# Side-chain replacements in a nanobody against a bacterial DUF4242 domain-containing protein

The nanobody covers one face of a helix on its target, a bacterial DUF4242 domain-containing protein, together with nearby strand residues and the end of the chain. Along the helix, a proline, a leucine and an alanine offer nonpolar surface among polar and charged side chains. All structures and outcomes described here are computed predictions, and none comes from an experiment.

Target sequence: MNTYMIRRRSAWKTPQELEEAANRSKRVGNEEMPDQVRWIRSYVVEEEDGQLGTVCIYQATDPEAIREHAKRAGLQADEIIPVAETVVVREDPA

Starting nanobody: EVQLVESGGGLVQAGGSLRLSCVASGIIVSRHWMAWYRQPPGNERDWVATIFRDKIKYADSVKGRFTVSRDNAKNTLYLQMNSLEPEDTATYYCWDSRNLIWGQGTLVTVSS

Predicted structure:
């Protein structure tokens, strides 16, 4: 599987909406598509319009698997960008 | 490893009060993103309240009756439940945004 960055811009008005989407995303990835996608991490970002967006890191067989995961989970996938390399200087904060 | 442990559930009469605790380990409970959910018997899990940074939001069904707070020194999230109704009967779970995990839950039964 290859690594992808998925940018989802201004997709949620409230944290509660994103909570629901995140729980469905985890369920779809782990229970329906475990051999096609593997959610690694996300950064939740505050957009300029006051909404929430994400920068997500996934492993997937191809970009179409990411689009299918997004369709099943009710997610947008504005940008799916192949990750060429990962540089790790420190672990994410606890 | 990350763990969330709920406690404080029990049997209480309508109009009564309970305080639930969620003790966290492996993460730092702060003013950041956590939530309370509940699952009534035979139903889907319902959102109760979210604490996100310095803001707290409640479901309409509990607004004015339930209060979320935390004790950062004890790494604990609380749910104070007042004026309990039979419709509040459920297993209550805390939720962690960092790992998208739930605790094992604590059962609250409200009798008439």
């Amino acid at each position: 599987m290859n690594t992808y960055m998925i940018r989802r811009r201004s997709a949620w008005k409230t944290p509660q909406e994103l909570e629901e989407a995140a729980n469905r995303s985890k369920r779809v990835g782990n229970e329906e598509m475990p051999d096609q996608v593997r959610w690694i991490r996300s950064y939740v970002v505050e957009e300029e319009d006051g909404q929430l967006g994400t920068v997500c890191i996934y492993q997937a067989t191809d970009p179409e698997a990411i689009r299918e995961h997004a369709k099943r989970a009710g997610l947008q996938a504005d940008e799916i960008i192949p990750v060429a390399e990962t540089v790790v200087v420190r672990e994410d904060p606890a | 490893e990350v763990q969330l442990v709920e406690s404080g559930g029990g049997l209480v009469q309508a109009g009564g009060s309970l305080r639930l605790s969620c003790v966290a380990s492996g993460i730092i409970v702060s003013r950041h993103w956590m939530a309370w959910y509940r699952q009534p018997p035979g139903n889907e899990r319902d959102w109760v309240a979210t604490i996100f940074r310095d803001k707290i939001k409640y479901a309409d069904s509990v607004k004015g009756r339930f209060t979320v707070s935390r004790d950062n020194a004890k790494n604990t999230l609380y749910l104070q439940m007042n004026s309990l109704e039979p419709e509040d009967t459920a297993t209550y779970y805390c939720w962690d945004s960092r790992n998208l995990i739930w605790g094992q839950g604590t059962l609250v039964t409200v009798s008439s």

Residues are numbered sequentially along each chain, without an antibody numbering scheme. At the start, binder residues Trp33, Tyr37, Thr50 and Trp95 surround target Glu19, while CDR3 extends to target Lys26, Trp39 and Ala94. Each trial modifies the working design, meaning the best so far, and is judged against it.

## Trial 1: Thr50Ser

Binder Thr50, in CDR2, rests against target Glu19 and hydrogen-bonds to it. Its replacement with serine is predicted to improve binding and is carried forward. Ser50 keeps the hydrogen bond without the packing, and binder Phe52 gains contact with target Leu52. The hydroxyl appears to be the useful group, and removing the methyl may ease its fit beside the carboxylate.

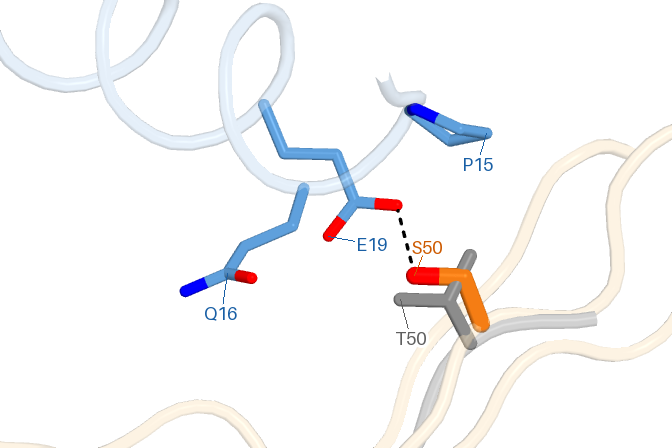
Thr50Ser, with the old side chain in gray, the new in orange, and target Pro15, Gln16 and Glu19 in blue. Only one of the repeated predictions is pictured each time, with dashes for its possible hydrogen bonds; the text counts only contacts that most of the models share.

## Trial 2: Arg53Phe

Phenylalanine replaces CDR2 residue Arg53, which forms a salt bridge with target Glu46. The change is predicted to impair binding, so arginine stays. Phe53 finds no lasting partner, and binder Phe52 loses target Leu52. The cost could come from the missing charge or from a bulky ring disturbing the loop; this trial alone cannot tell.

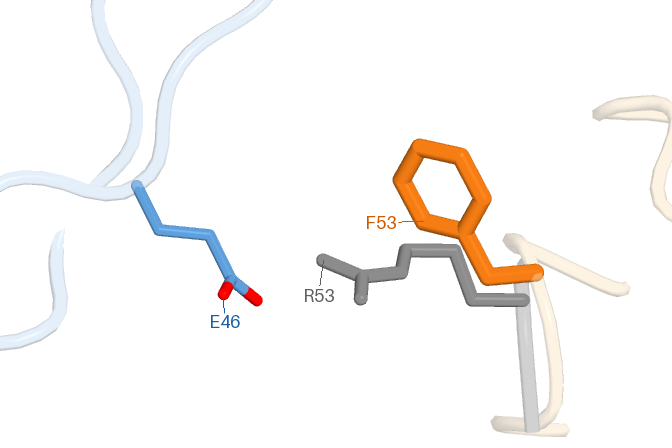
Arg53Phe beside target Glu46.

## Trial 3: Phe52Leu

The ring of binder Phe52, in CDR2, lies against target Pro15 and Leu52. Exchanging it for leucine leaves predicted binding about the same, and phenylalanine is retained. The new side chain makes no persistent contact, which suggests that the ring's packing contributes little.

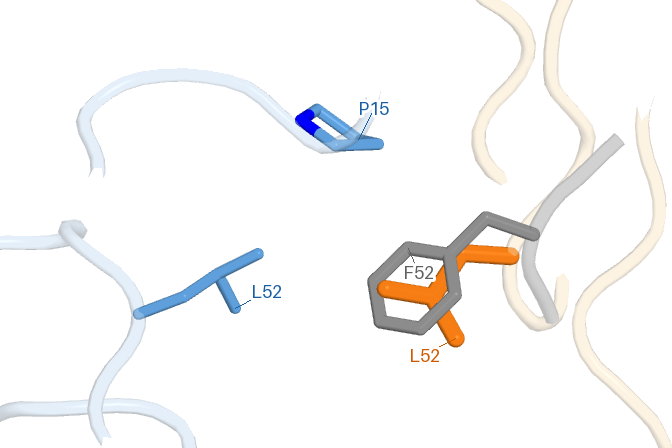
Binder Phe52Leu with target Pro15 and Leu52.

## Trial 4: Ser50Phe/Asn99Val/Leu100Gln

This trial replaces binder Ser50, a hydrogen-bond partner of target Glu19, along with Asn99 and Leu100 in CDR3. Both CDR3 residues make backbone hydrogen bonds to target Lys26, and Leu100 also nestles against Ala22, Lys26 and Trp39. The combination is predicted to impair binding severely and is discarded. The variant cannot be placed reliably on the target. Crowding near Glu19 and a polar amide in a nonpolar site are plausible causes, but neither is isolated.

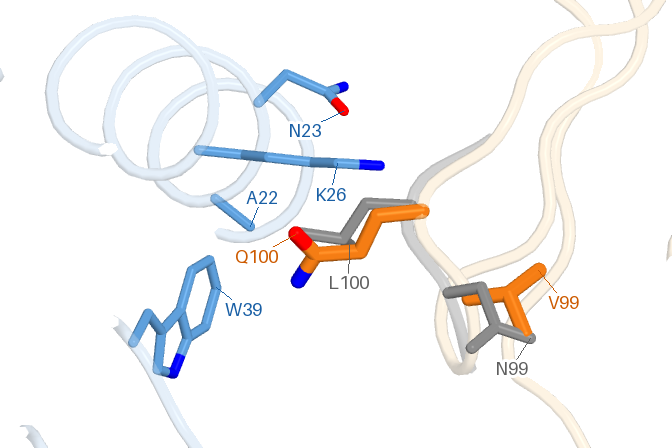
Leu100Gln and Asn99Val, overlaid on the earlier design's pose, with target Ala22, Asn23, Lys26 and Trp39.

## Trial 5: Phe52Tyr/Arg53Pro/Trp95Gly

Binder Phe52 touches target Pro15 and Leu52, Arg53 pairs with target Glu46, and Trp95 in CDR3 covers target Glu19 and Asn23, hydrogen-bonding to the latter. With tyrosine, proline and glycine in their places, predicted binding falls sharply, and the working design stands. No dependable model of the complex emerges. Losing the indole may leave a gap over the helix, although the CDR2 replacements could also contribute.

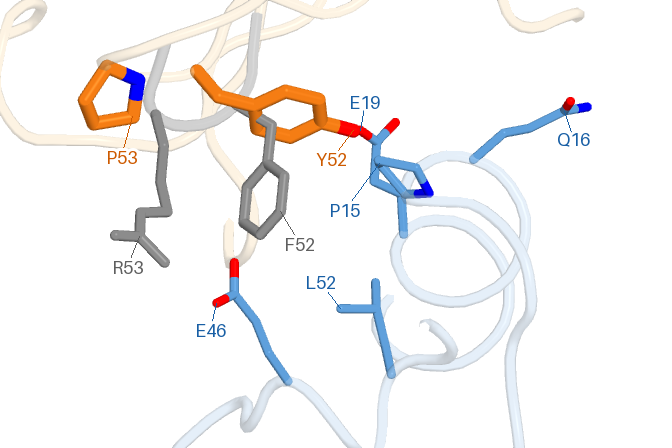
Phe52Tyr and Arg53Pro, superimposed on the earlier design's pose, near target Pro15, Glu19, Glu46 and Leu52.

## Trial 6: Lys57Phe

Lys57, in the binder's CDR2, only grazes target Pro15. Phenylalanine here is predicted to improve binding and joins the working design. Phe57 settles against Pro15, while binder Trp33 loses contact with target Val44. Aromatic faces pair well with proline rings, which probably accounts for the gain.

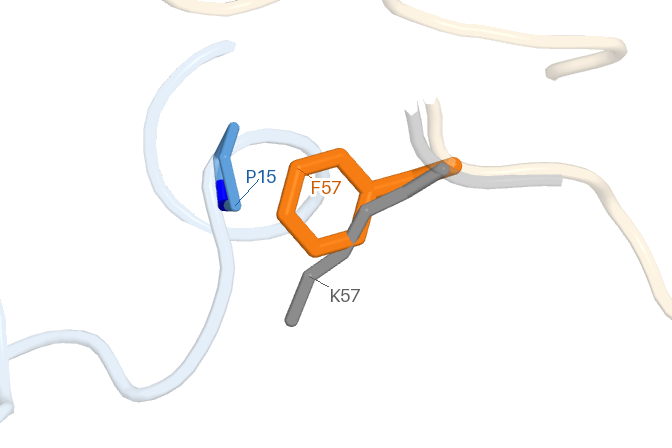
Lys57Phe next to target Pro15.

## Trial 7: Leu100Ile

Binder Leu100, which sits against target Ala22, Lys26 and Trp39, becomes its isomer isoleucine. Binding is predicted to be essentially unchanged, so leucine remains. Ile100 preserves those contacts and the backbone hydrogen bond to Lys26, and adds target Asn23, while binder Arg98 slips off target Ala94. The site seems to accept either branching pattern.

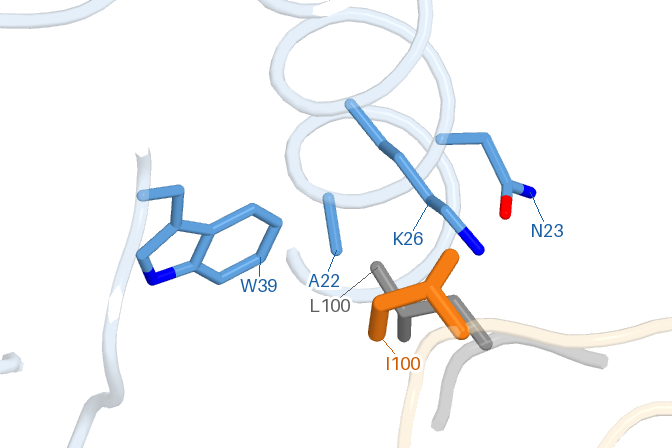
Leu100Ile among target Ala22, Asn23, Lys26 and Trp39.

## Trial 8: Leu100Pro

Proline now replaces the same binder leucine beside target Ala22, Lys26 and Trp39. This is predicted to impair binding and is not kept. Pro100 retains Trp39 and the backbone hydrogen bond but no longer packs against Ala22 or Lys26. Its compact ring probably covers too little of the helix, a loss that a new hydrogen bond from binder Asn99 to Lys26 apparently cannot offset.

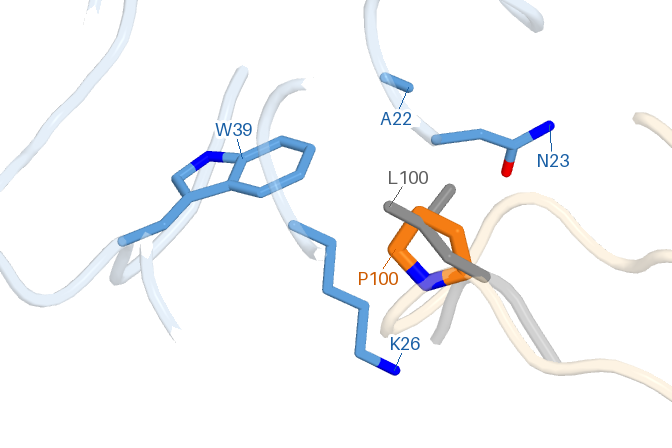
Leu100Pro with target Ala22, Asn23, Lys26 and Trp39.

## Trial 9: Trp33Lys

Trp33, in CDR1, spans target Pro15, Leu18 and Glu19 and hydrogen-bonds to the glutamate. Lysine in its place is predicted to impair binding greatly, and tryptophan stays. The variant has no trustworthy placement on the target. Although lysine could in principle pair with Glu19, a flexible charged chain is unlikely to substitute for the broad indole surface.

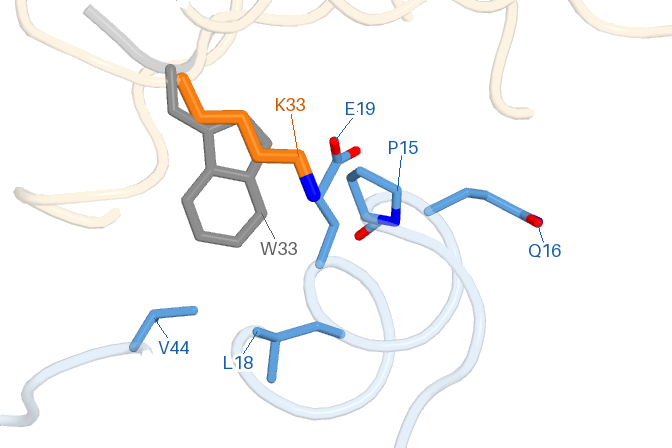
Trp33Lys, overlaid on the earlier design's pose, with target Pro15, Gln16, Leu18, Glu19 and Val44.

## Trial 10: Ser50Pro

Binder Ser50, whose hydroxyl bonds to target Glu19, becomes proline. A large loss of binding is predicted, and the replacement is dropped. Pro50 presses against target Gln16 and Glu19 without the hydrogen bond, and binder Ile28 picks up target Ala94. Proline offers the carboxylate no donor and may also distort the nanobody's strand.

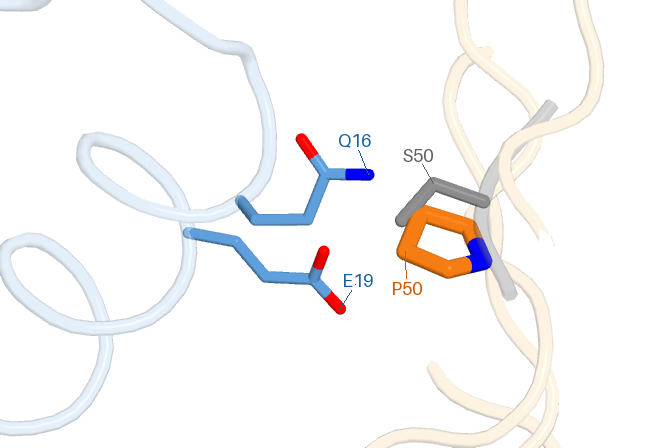
Ser50Pro beside target Gln16 and Glu19.

## Trial 11: Ser50Val

Valine is tried in place of binder Ser50, again opposite target Glu19. It is predicted to impair binding, so serine is retained. Val50 merely brushes target Gln16 and Glu19. Binder Tyr37 gains packing with Glu19 and a hydrogen bond to target Asn23, while binder Trp33 loses Pro15 of the target. The missing hydroxyl is the likeliest cause.

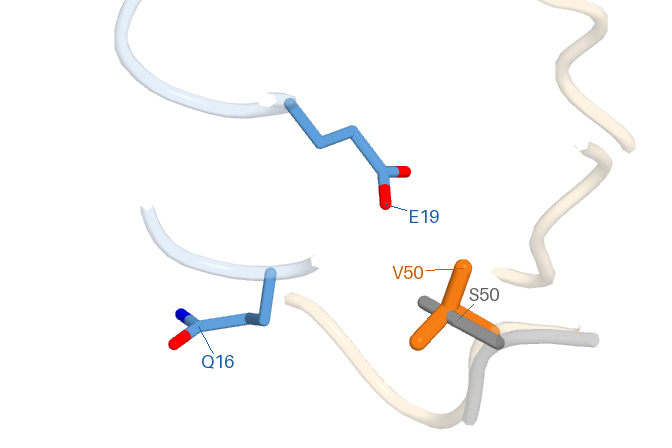
Ser50Val near target Gln16 and Glu19.

## Trial 12: Arg53Gly

Binder Arg53, the salt-bridge partner of target Glu46, becomes glycine. Predicted binding hardly moves, and the working design keeps arginine. Gly53 has no stable contact, so the salt bridge appears dispensable. The earlier cost of phenylalanine here more likely reflects its ring than the loss of charge.

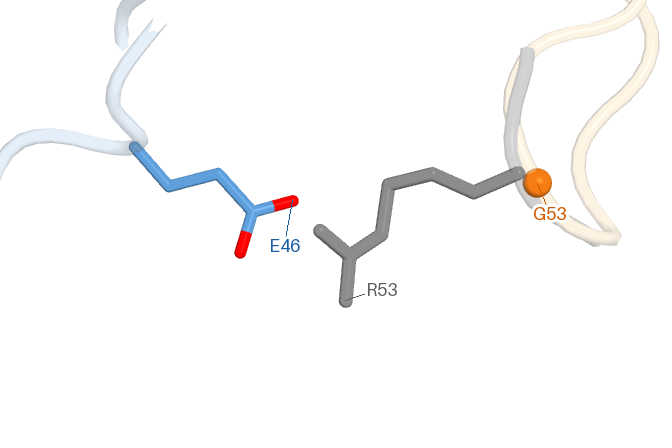
Arg53Gly with target Glu46.

## Trial 13: Ser50Gly/Arg53Pro/Phe57Tyr

The CDR2 residues replaced here, Ser50, Arg53 and Phe57, contact target Glu19, Glu46 and Pro15, respectively. Together the replacements are predicted to impair binding, and none is adopted. Tyr57 still meets Pro15, but Gly50 and Pro53 are disengaged. Binder Tyr37 and Trp102 gain packing with target Glu19 and Asn23, respectively, while binder Arg98 loses target Ala94. Removal of the serine hydroxyl is a reasonable suspect, though its share is unknown.

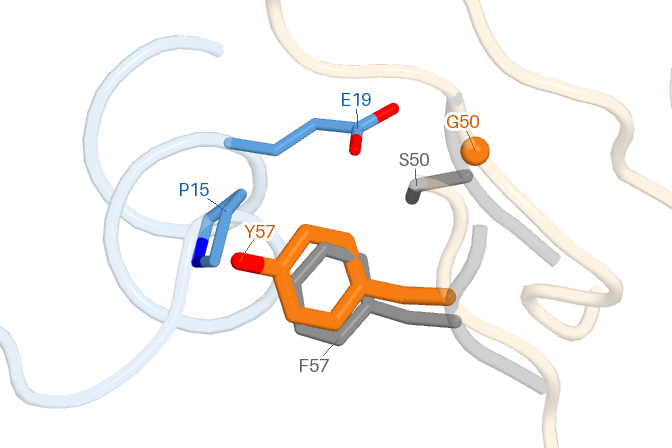
Phe57Tyr and Ser50Gly with target Pro15 and Glu19.

## Trial 14: Ala35Leu/Phe57Tyr/Arg98Leu

Binder Ala35, in CDR1, lies just within reach of target Glu19, and Phe57 covers target Pro15. Arg98, in CDR3, hydrogen-bonds to the backbone of target Pro93 and leans on Ala94. Replacing all three is predicted to impair binding drastically, leaving the working design as it is. With no reliable bound arrangement, the contacts cannot explain why. Crowding at Glu19 and release of the target's tail are both possible.

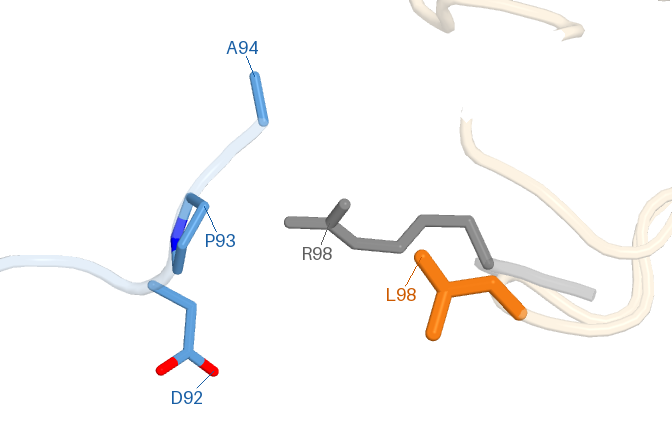
Arg98Leu, placed on the earlier design's pose, with target Asp92, Pro93 and Ala94.

## Trial 15: Phe52Asp

Aspartate replaces binder Phe52, which in the working design touches target Pro15, Val44 and Leu52. The predicted effect on binding is neutral, and phenylalanine stays. Asp52 holds no steady contact; binder Trp33 gains target Leu52, and binder Arg98 loses target Ala94. As with leucine, the ring appears to be expendable.

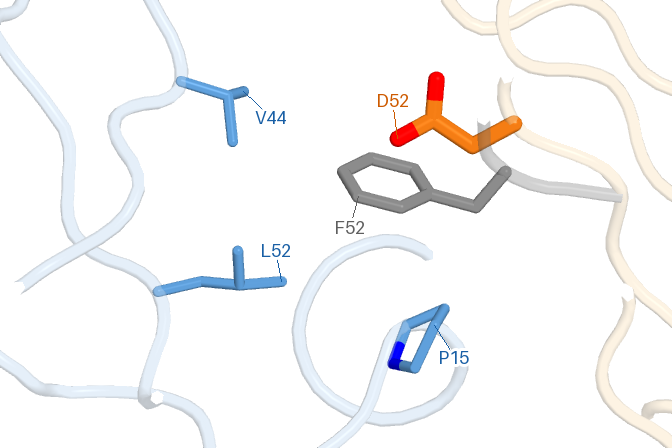
Binder Phe52Asp near target Pro15, Val44 and Leu52.

## Trial 16: Phe57Arg

Binder Phe57, resting on target Pro15, is changed to arginine. The replacement is predicted to impair binding and is set aside. Arg57 contacts target Thr14 instead. Both lysine and arginine thus fare worse than phenylalanine, consistent with a preference for an aromatic face over the proline.

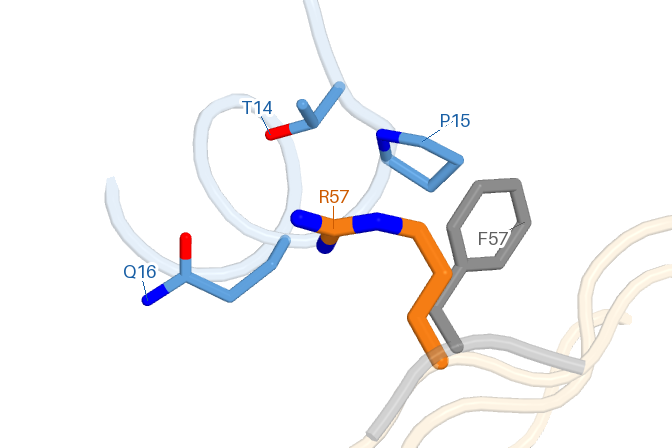
Phe57Arg with target Thr14, Pro15 and Gln16.

## Trial 17: Ser50Phe

Phenylalanine replaces binder Ser50, the hydrogen-bond donor to target Glu19, this time alone. Predicted binding is far weaker, and serine remains. Phe50 contacts target Pro15, Gln16 and Glu19, and binder Arg31, Trp33 and Tyr37 gain other contacts. However, Trp33 loses both its packing and its hydrogen bond with Glu19, and binder Phe52 loses target Leu52. The ring seems to displace the glutamate's polar partners, which could suffice to explain trial 4.

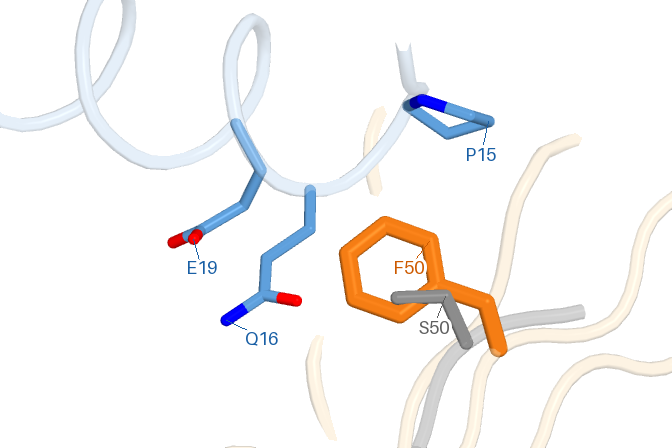
Ser50Phe beside target Pro15, Gln16 and Glu19.

## Trial 18: Asp54Gly/Ser97Gly/Leu100Ile

Glycines replace Asp54 in CDR2 and Ser97 in CDR3, neither in sustained contact with the target, and isoleucine replaces Leu100 against target Ala22, Lys26 and Trp39. The set is predicted to improve binding and is carried forward. Neither glycine engages the target. Ile100 keeps the leucine's contacts, and both it and binder Trp102 gain target Asn23, while binder Trp33 loses target Pro15. The glycines may let the loops settle more favorably, but the contacts do not establish this.

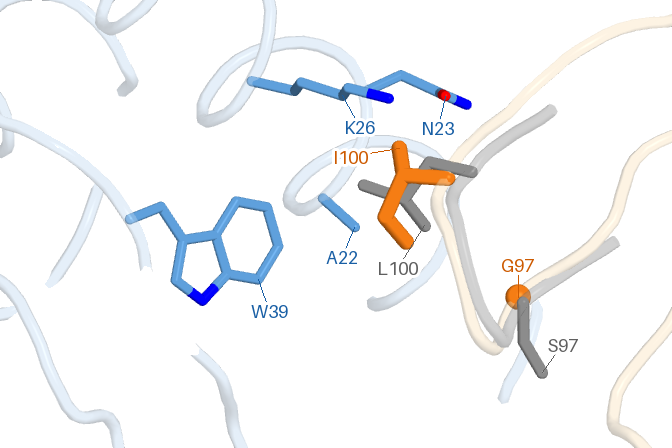
Leu100Ile and Ser97Gly with target Ala22, Asn23, Lys26 and Trp39.

## Trial 19: Ile100Leu

Binder Ile100, touching target Ala22, Asn23, Lys26 and Trp39, reverts to leucine with both glycines in place. No appreciable change in binding is predicted, and isoleucine is kept. Leu100 gives up Asn23, and binder Asn99 loses its backbone hydrogen bond to Lys26. The preceding gain therefore probably comes from one or both glycines.

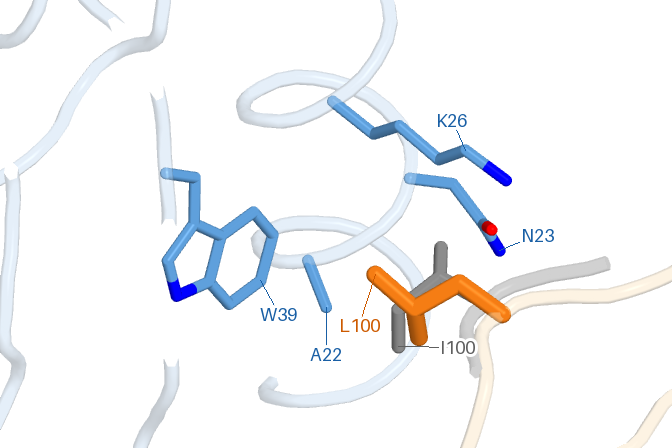
Ile100Leu among target Ala22, Asn23, Lys26 and Trp39.

## Thr50Ser/Asp54Gly/Lys57Phe/Ser97Gly/Leu100Ile and the target's preferences

The best design overall comes from trial 18, and its accumulated replacements are predicted to improve binding greatly over the start.

Final nanobody: EVQLVESGGGLVQAGGSLRLSCVASGIIVSRHWMAWYRQPPGNERDWVASIFRGKIFYADSVKGRFTVSRDNAKNTLYLQMNSLEPEDTATYYCWDGRNIIWGQGTLVTVSS

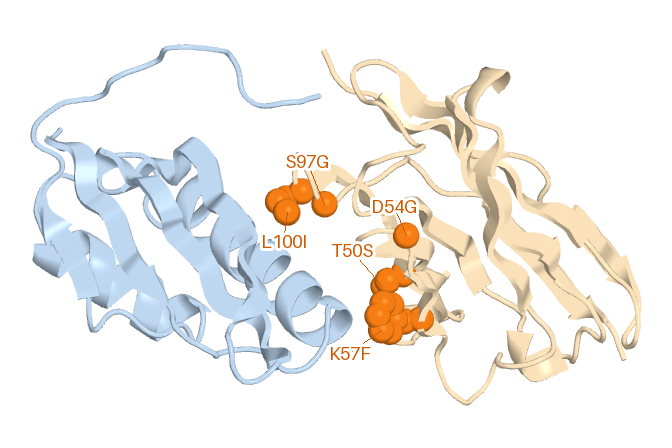
The whole final complex, with the target in pale blue, the binder in pale orange and side chains that differ from the start as orange spheres.

The predictions favor a binder that surrounds target Glu19 with hydrogen-bond donors, including tryptophan at binder position 33 and a small hydroxyl side chain, preferably serine, at 50. They also favor phenylalanine at 57 over target Pro15, and leucine or isoleucine at 100 against target Ala22, Lys26 and Trp39. Binder Tyr37, Trp47, Trp95, Arg98, Asn99 and Trp102 also line the modelled interface, though none is tested alone. Glycines at 54 and 97 appear helpful, with their separate effects unresolved.

The binder's ring at 52 and salt bridge at 53 can each be lost at little predicted cost. The replacements to avoid, by these predictions, are lysine at 33, phenylalanine at 53, long cationic side chains at 57, proline at 100, and nonpolar or bulky residues at 50, where added contact does not make up for the hydrogen bond to target Glu19.